# Fitting a minibinder to the helical face of a coil containing protein

The surface this binder covers is mostly helical, with a strip of charged side chains flanked by hydrophobic patches. It belongs to a target known as Coil containing protein, and the binder is a helical minibinder of 80 residues.

Target sequence: MLKSYKCHKEVLARPMTRGEYNEYRGWTMPEDEDPSDQGYLVEYPDSPTTGMPEGHTNYISWSPKEQFENGYFHLPEQEDLTGIMRYFAYKHLPEKLQKVSKPVGDLSLLMNELPDGPEKSAGLRKLLEAKDCFVRAALG

Starting binder: GEEEEEDEYGMNEDEYKEFLRYILRNATANFKIYRGKGVSVDVIKNYALQRVELSPKKYREEARRKVRELMDRLVEEARQ

Predicted complex (target, then binder):
């Protein structure tokens, strides 16, 4: 019987068509695949592997666009955050506190994609309040 | 009655008062916890003042004054 699990791992990725990826790997693309299919080159930092193209010491794969975008969202550089989002930055914190603040920060990025307006603004303020409480709880 | 909202983030006066209570509560909790971890009072005060920047412009001077008054009171109460 299969049980449910949810992934929390991060990947590195950039846009790349199926044809571009096969060329990148030096492979002959299968005839039943469309080289113009949109997607991403995906690198898995927690999977060290030999035999990858120059510049990669970790396993890489190609993922179709819709499949990848259903499973991942972009993590912006923290120095690029603006407004209230700046207060969800966590990478400067000790690793112990990052385990608490990162999930909240990731959630703030998802919620920030909601339409601008008073409800989004109020929600982000309340999320920041919760994060501050959880960080203190981790210390106490 | 319906009143015009005044801030960059859609915060009306009632929401500002609620947010100010959060800022002051947060500063108090930070003072009690972080001071015991070696964080200076000035750093704790600056965290609270940073949160004030999220308030509507017209309330910011009042909010800063209340944060400073709170911090002064907390320091005085903690004096040995």
């Amino acid at each position: 019987m299969l049980k449910s699990y949810k992934c929390h791992k991060e990947v590195l990725a950039r846009p790349m068509t199926r044809g571009e990826y096969n060329e990148y790997r030096g492979w002959t693309m299968p005839e039943d695949e469309d080289p113009s299919d949109q997607g991403y080159l995906v690198e898995y930092p927690d999977s060290p592997t030999t035999g990858m193209p120059e510049g990669h010491t970790n396993y890489i794969s190609w993922s179709p666009k819709e499949q990848f975008e259903n499973g991942y969202f972009h993590l912006p550089e923290q120095e690029d955050l603006t407004g209230i989002m700046r207060y969800f930055a966590y990478k400067h914190l000790p690793e112990k506190l990052q385990k608490v603040s990162k999930p909240v920060g990731d959630l703030s990025l998802l919620m920030n994609e909601l339409p601008d307006g008073p409800e989004k603004s109020a929600g982000l303020r309340k999320l920041l309040e919760a994060k501050d409480c959880f960080v203190r709880a981790a210390l106490g | 009655g319906e009143e015009e909202e005044e801030d960059e983030y859609g915060m009306n006066e009632d929401e500002y008062k609620e947010f100010l209570r959060y800022i002051l509560r947060n500063a108090t909790a930070n003072f009690k916890i972080y001071r015991g971890k070696g964080v200076s009072v000035d750093v704790i005060k600056n965290y609270a003042l940073q949160r004030v920047e999220l308030s509507p412009k017209k309330y910011r001077e009042e909010a800063r004054r209340k944060v400073r008054e709170l911090m002064d009171r907390l320091v005085e109460e903690a004096r040995q």

Binder helix 2 lies along the target's R125, K126, E129, D132, R136 and L139, helix 3 meets I84, Y87 and L128, and helix 1 reaches S121. Throughout, residues numbered above 80 are the target's, and the rest are the binder's. All structures and binding outcomes here come from computation, and none has been measured. Each step starts from the best design so far, and substitutions carry forward only when they strengthen the modelled interaction.

## The contacts around target R125 and Y87

The first step changes E to W at position 5, M to D at position 11 and Q to V at position 50. E5 has no stable contact, M11 rests against target R125, and Q50 makes a backbone hydrogen bond to Y87. The modelled interaction gets weaker. V50 keeps that bond and adds packing, but neither W5 nor D11 engages the target, and N26 loses its hydrogen bond to D132. Losing methionine's packing may contribute.

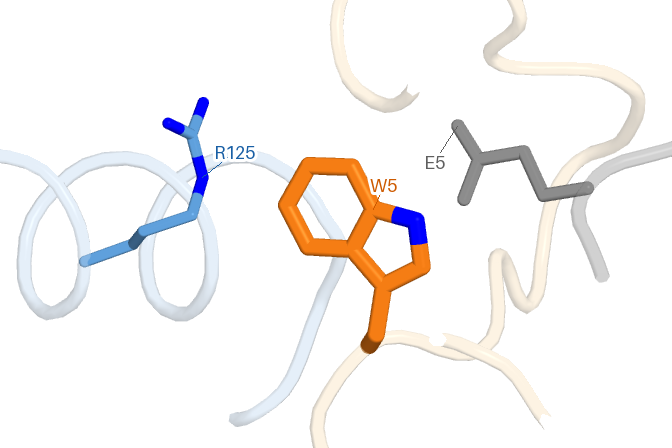
E to W at position 5 with target R125, the old binder overlaid on the new pose (old side chain gray, new orange, target blue). These views use one predicted model apiece and draw its polar contacts as dashes; the discussion ignores those that don't recur across predictions.

Next comes L to E at position 54, where leucine lies against target I84 and Y87. This weakens the modelled interaction. Glutamate keeps both contacts and adds a salt bridge to R86, so the likely cost is stripping water from a charge in a hydrophobic patch.

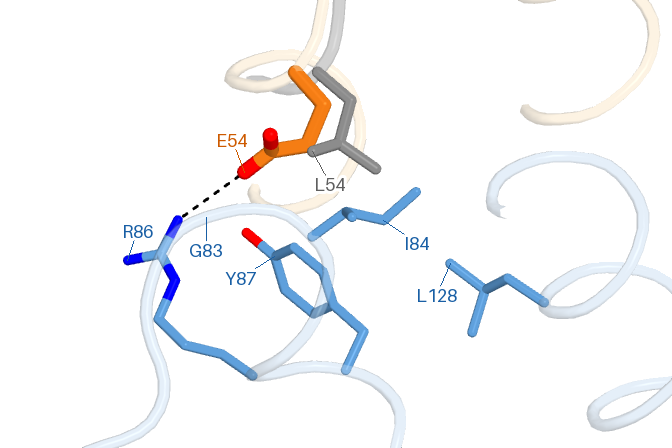
L to E at position 54, with target I84, R86 and Y87.

Y to I at position 34 is paired with R to H at position 51. Y34 touches target R136 and L139, while R51 touches Y87 and L128 and pairs with D132, close to the like-charged K131. The result is a weaker modelled interaction. I34 reaches only L139 and H51 loses the salt bridge, although Y47 gains a hydrogen bond to K131. Either smaller side chain could be responsible.

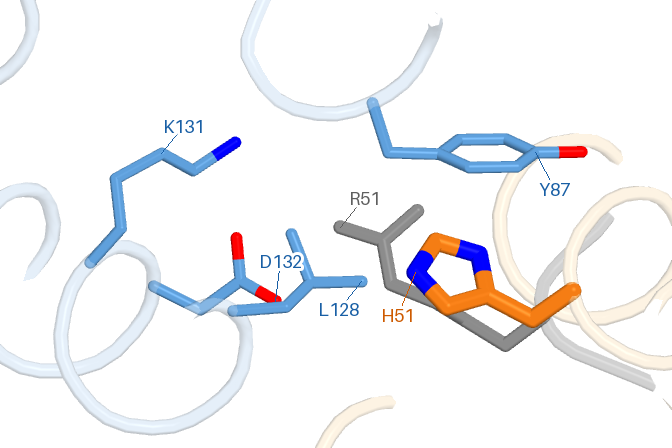
R to H at position 51, with target Y87, L128, K131 and D132.

## The edges near target P118 and L139

G to Y at position 10 replaces a helix 1 glycine that has no lasting target contact. The modelled interaction gets stronger, and Y10 is kept. Its ring lies across target D116, G117, P118 and S121, probably helping by covering surface that glycine cannot reach.

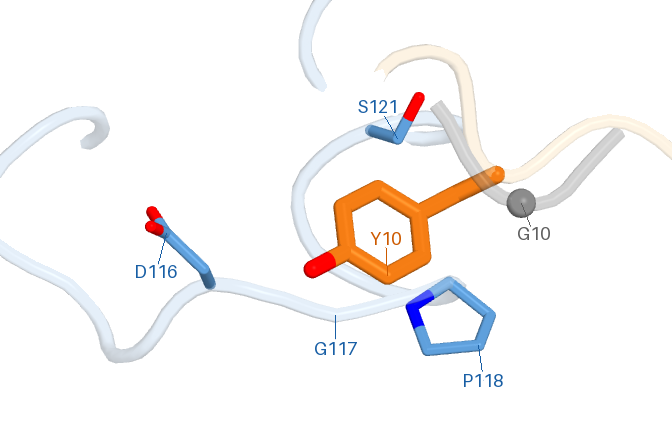
G to Y at position 10, with target D116, G117, P118 and S121.

The following step combines Y to A at position 34 with Q to P at position 50. Y34 contacts target R136 and L139, and Q50 now both packs and bonds with Y87. The modelled interaction becomes much weaker. Proline preserves the Y87 contacts, but A34 touches nothing steadily and N30 loses its bond to R136. Lost aromatic packing and proline's strain on a helix are both plausible causes.

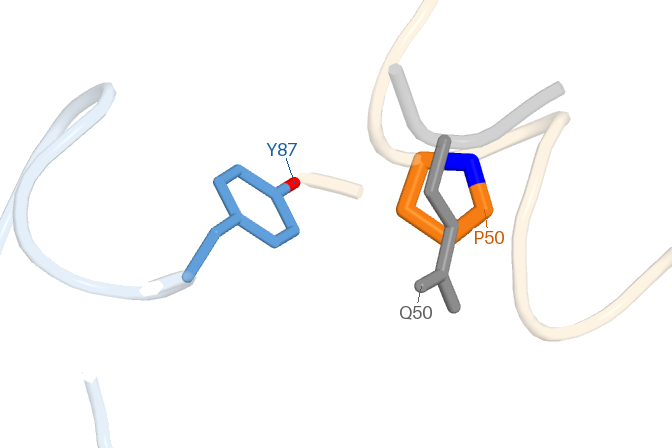
Q to P at position 50, with target Y87.

## Binder helices 2 and 3 along the charged strip

F to K at position 19 comes with L to F at position 54. F19 leans on target R125, and L54 on I84 and Y87. The modelled interaction is far weaker, with no reliable bound arrangement to inspect. Lysine may be repelled by R125, or phenylalanine may crowd the leucine's site.

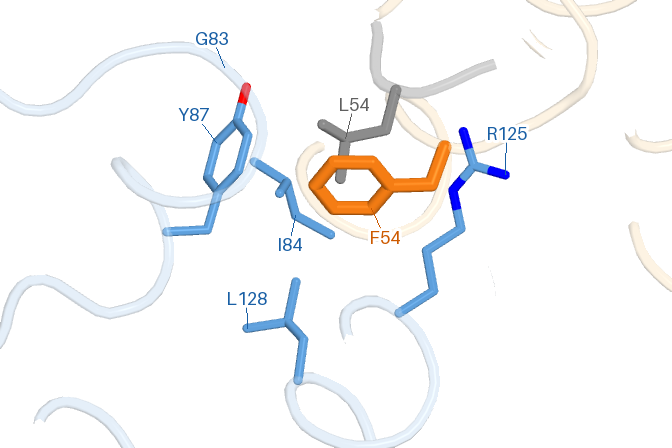
L to F at position 54, with target G83, I84 and Y87.

Three substitutions follow: F to T at position 19, Y to W at position 22 and Y to E at position 47. F19 touches target R125, Y22 meets E129 and hydrogen-bonds to D132, and Y47 grazes K131 and D132. The modelled interaction is about the same, so none is kept. Contact fades at positions 19 and 47, but W22 bonds to E129 and reaches C133, and E15 pairs with R125. Gains may offset losses.

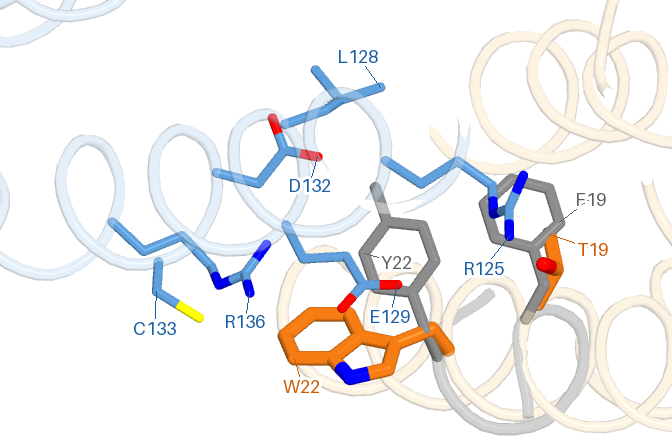
Y to W at position 22 and F to T at position 19, with target R125, E129 and C133.

A to H at position 29 enlarges a residue that sits against target R136. Little changes in the modelled interaction, and alanine stays. Histidine touches the same arginine, so its extra bulk appears tolerated without finding a new partner.

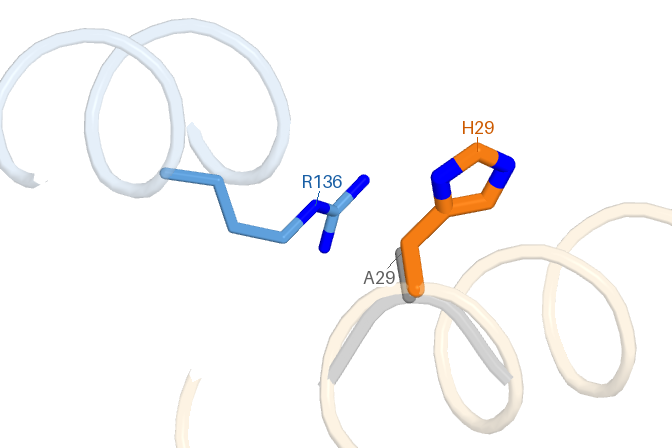
A to H at position 29, with target R136.

Y to M at position 22 accompanies R to Y at position 51. Both old residues bond to target D132, with Y22 also against E129 and R51 against Y87 and L128. The modelled interaction strengthens, and both carry forward. M22 keeps the E129 contact, while Y51 keeps its neighbours and hydrogen-bonds to D132. R25 trades the like-charged R136 for a salt bridge with E129, and Y47 settles against D132. This rearrangement may explain the gain, which neither substitution can claim alone.

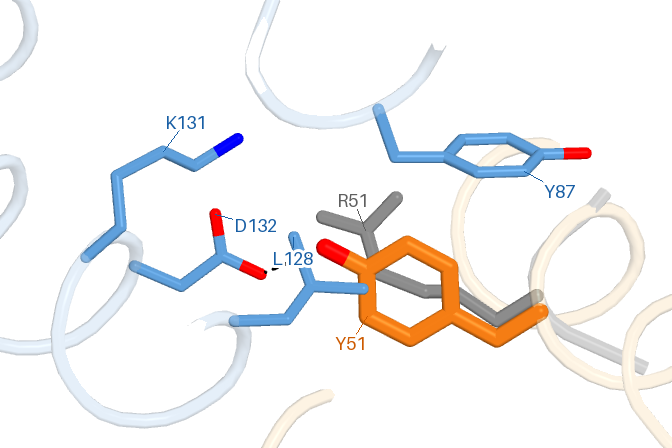
R to Y at position 51, with target Y87, L128, K131 and D132.

The next pair is R to Q at position 25 and K to E at position 37. R25 pairs with target E129, and K37, in a loop, touches L139. A weaker modelled interaction results. Neither replacement holds a contact, and removing positive charge from an already acidic binder may suit E129 and D132 poorly.

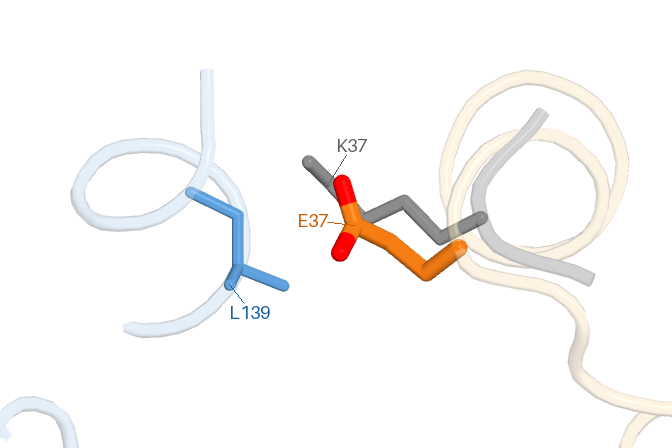
K to E at position 37, with target L139.

N to Y at position 30 alters a residue that hydrogen-bonds to target R136. The modelled interaction weakens sharply, and the binder can no longer be placed with confidence. A large ring probably cannot fit where the compact amide makes its bond.

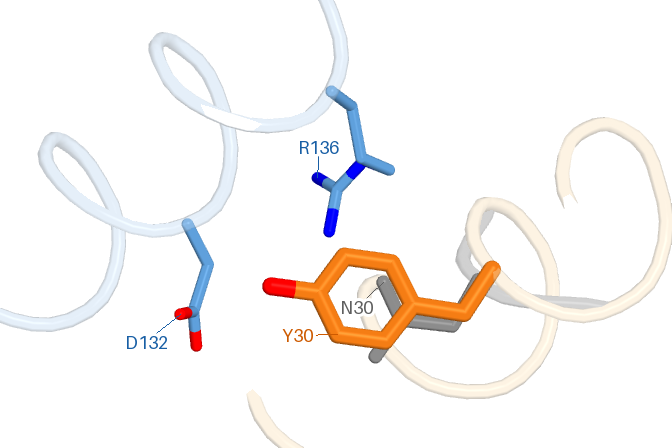
N to Y at position 30, overlaid on the earlier design's pose, with target D132 and R136.

## The patches around target Y87 and R136

E to K at position 53 is tried with L to K at position 54. E53 has no regular partner, whereas L54 covers target I84 and Y87. The modelled interaction gets much weaker, leaving no dependable pose. Together with the earlier glutamate, this suggests that position 54 tolerates charge poorly, though K53 may contribute.

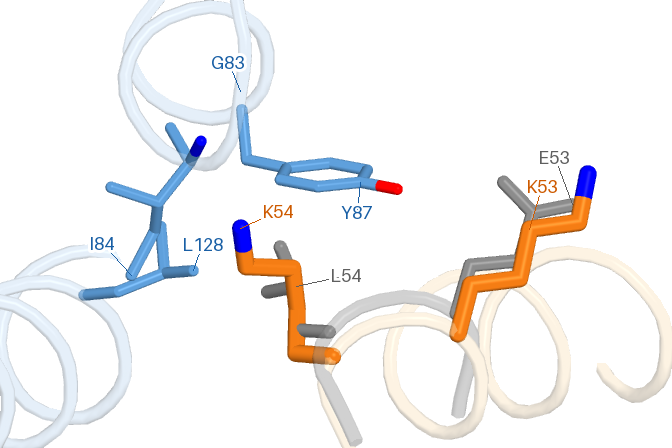
L to K at position 54 and E to K at position 53, with target I84 and Y87.

Another step changes R to A at position 25, A to V at position 29 and Y to H at position 51. R25 pairs with target E129, A29 touches R136, and Y51 meets Y87, L128 and D132. The modelled interaction is far weaker. With the pose uncertain, contacts cannot explain why, but the missing salt bridge, a branched valine in the helix and a smaller polar ring are all candidates.

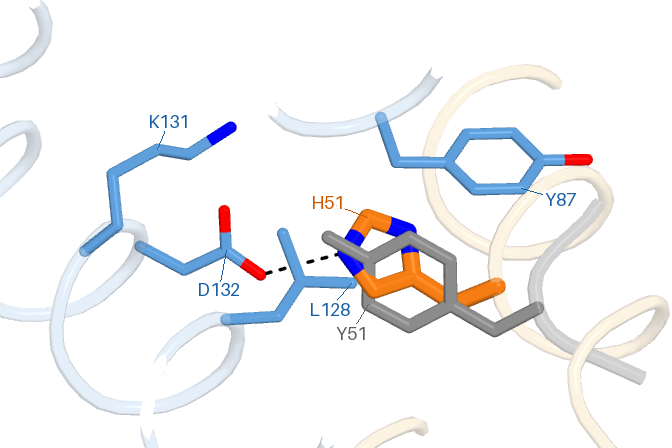
Y to H at position 51, with target Y87, L128 and D132.

E to Q at position 18 joins Y to A at position 51. E18 forms a salt bridge with target K126, and Y51 spans Y87, L128 and D132. This greatly weakens the modelled interaction. Q18 loses contact, A51 only brushes Y87, and the binder shifts, perhaps because two separate supports disappear together.

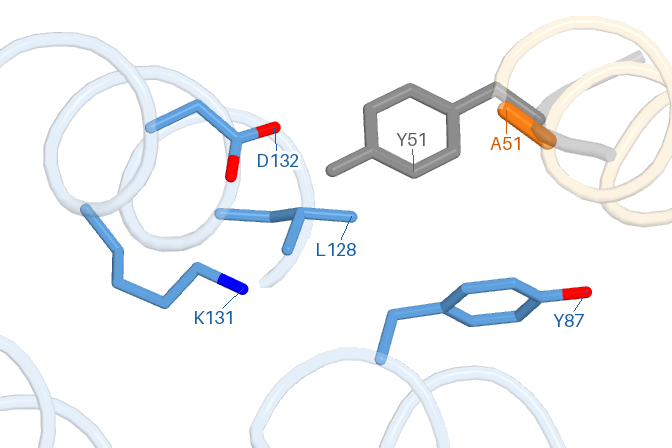
Y to A at position 51, with target Y87, L128 and D132.

I to M at position 33 exchanges a hydrophobic residue lying on target R136. The modelled interaction holds roughly steady, and isoleucine remains. Methionine makes the same contact, while K37 slips off L139. Either nonpolar chain seems able to cover the arginine's hydrocarbon stem.

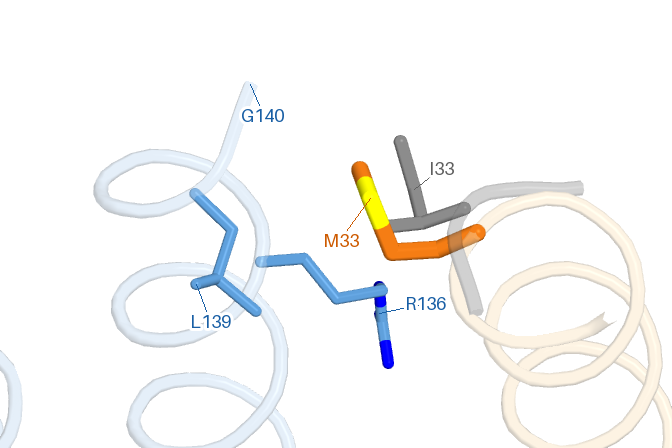
I to M at position 33, with target R136, L139 and G140.

Y to D at position 34 is combined with L to F at position 54. Y34 covers target R136 and L139, and L54 covers I84 and Y87. The modelled interaction turns much weaker, and no trustworthy pose emerges. Aspartate probably cannot replace the ring's packing, and phenylalanine may again be too bulky, but their effects are not separated.

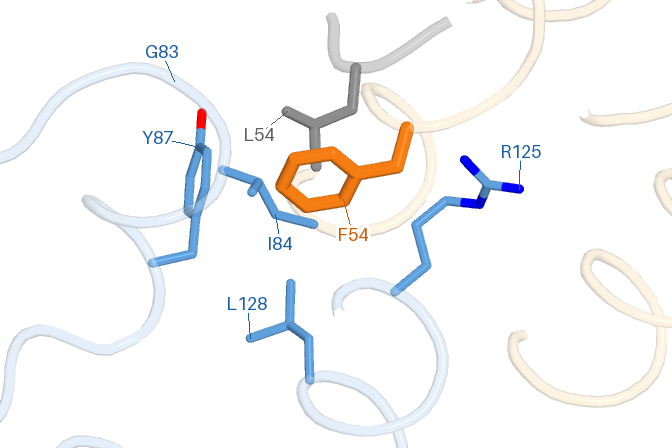
L to F at position 54, with target G83, I84 and Y87.

## Binder helix 1 and the centre of the interface

Y to M at position 10 comes with M to L at position 22. Y10 covers target D116, G117, P118 and S121, and M22 touches E129. The modelled interaction weakens greatly. L22 still meets E129, but M10 only skims P118. The E18 salt bridge goes, as does packing by N26 and Y51, and R25 sits near R136 again. The damage appears spread across the interface, and either substitution could start it.

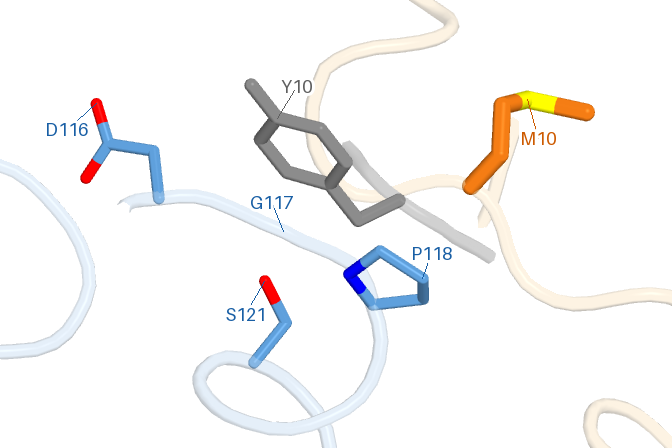
Y to M at position 10, with target D116, G117, P118 and S121.

Next are I to V at position 33 and Y to K at position 51. I33 touches target R136, while Y51 packs against Y87 and L128 and bonds to D132. The modelled interaction is essentially unchanged, so neither is adopted. V33 reaches R136 and L139, and K51 keeps the packing while pairing with D132. Lysine's long hydrocarbon stem may stand in for the ring.

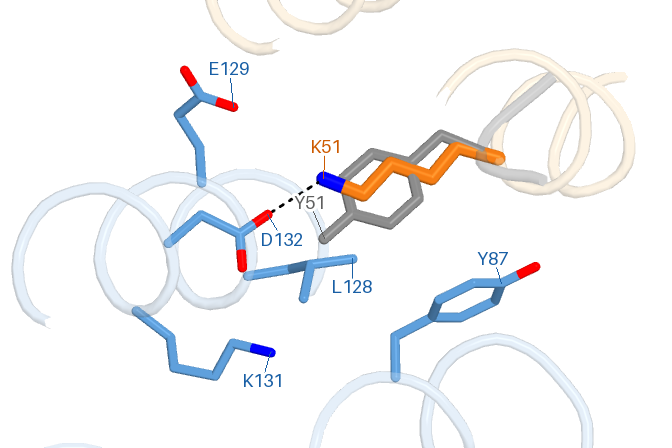
Y to K at position 51, with target Y87, L128 and D132.

Y to L at position 10, E to A at position 15 and Y to L at position 51 arrive together. Y10 covers the target's P118 patch, E15 grazes P118 and R125, and Y51 meets Y87, L128 and D132. The modelled interaction gets stronger, and all three are kept. L10 touches only G117, A15 grazes R125, and L51 touches only Y87. However, Y9 now packs against P118, Y47 against Y87 and L54 against G83, although K37 leaves L139. The smaller side chains may together let their neighbours settle closer.

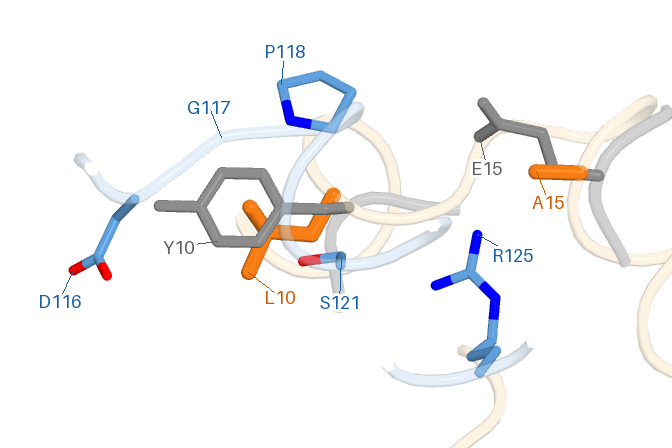
Y to L at position 10 and E to A at position 15, with target G117, P118 and R125.

## The whole interface

The best design overall carries L10, A15, M22 and L51. Its modelled interaction is far stronger than the starting binder's, and its interface is predicted with confidence.

Final binder: GEEEEEDEYLMNEDAYKEFLRMILRNATANFKIYRGKGVSVDVIKNYALQLVELSPKKYREEARRKVRELMDRLVEEARQ

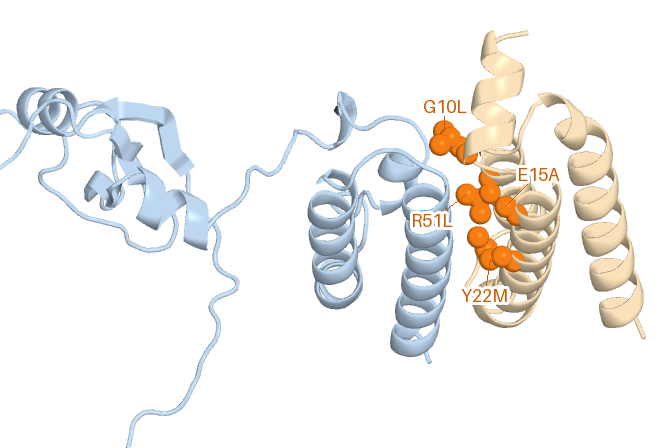
The final complex, with the target pale blue, the binder pale orange and side chains that differ from the start as orange spheres.

Along the target's charged strip, the predictions favor a mixture of packing and matched polar groups. Binder M11 and F19 cover R125, M22 covers E129, and E18 and R25 supply opposite charges to K126 and E129. Around target D132, R136 and L139, they favor compact hydrogen-bonding residues at positions 26 and 30 and tyrosine at 34, with more freedom at 29 and 33.

Near target I84 and Y87, the predictions favor leucine at 54 and a side chain with substantial nonpolar surface at 51, supported by Y47. Near P118, they favor packing from positions 9 and 10. They disfavor charge at 54 and a bulky ring at 30. On the less certain evidence of combined substitutions, they also disfavor smaller residues at 34, alanine or histidine at 51, phenylalanine at 54 and removing the charged side chains at 18 and 25.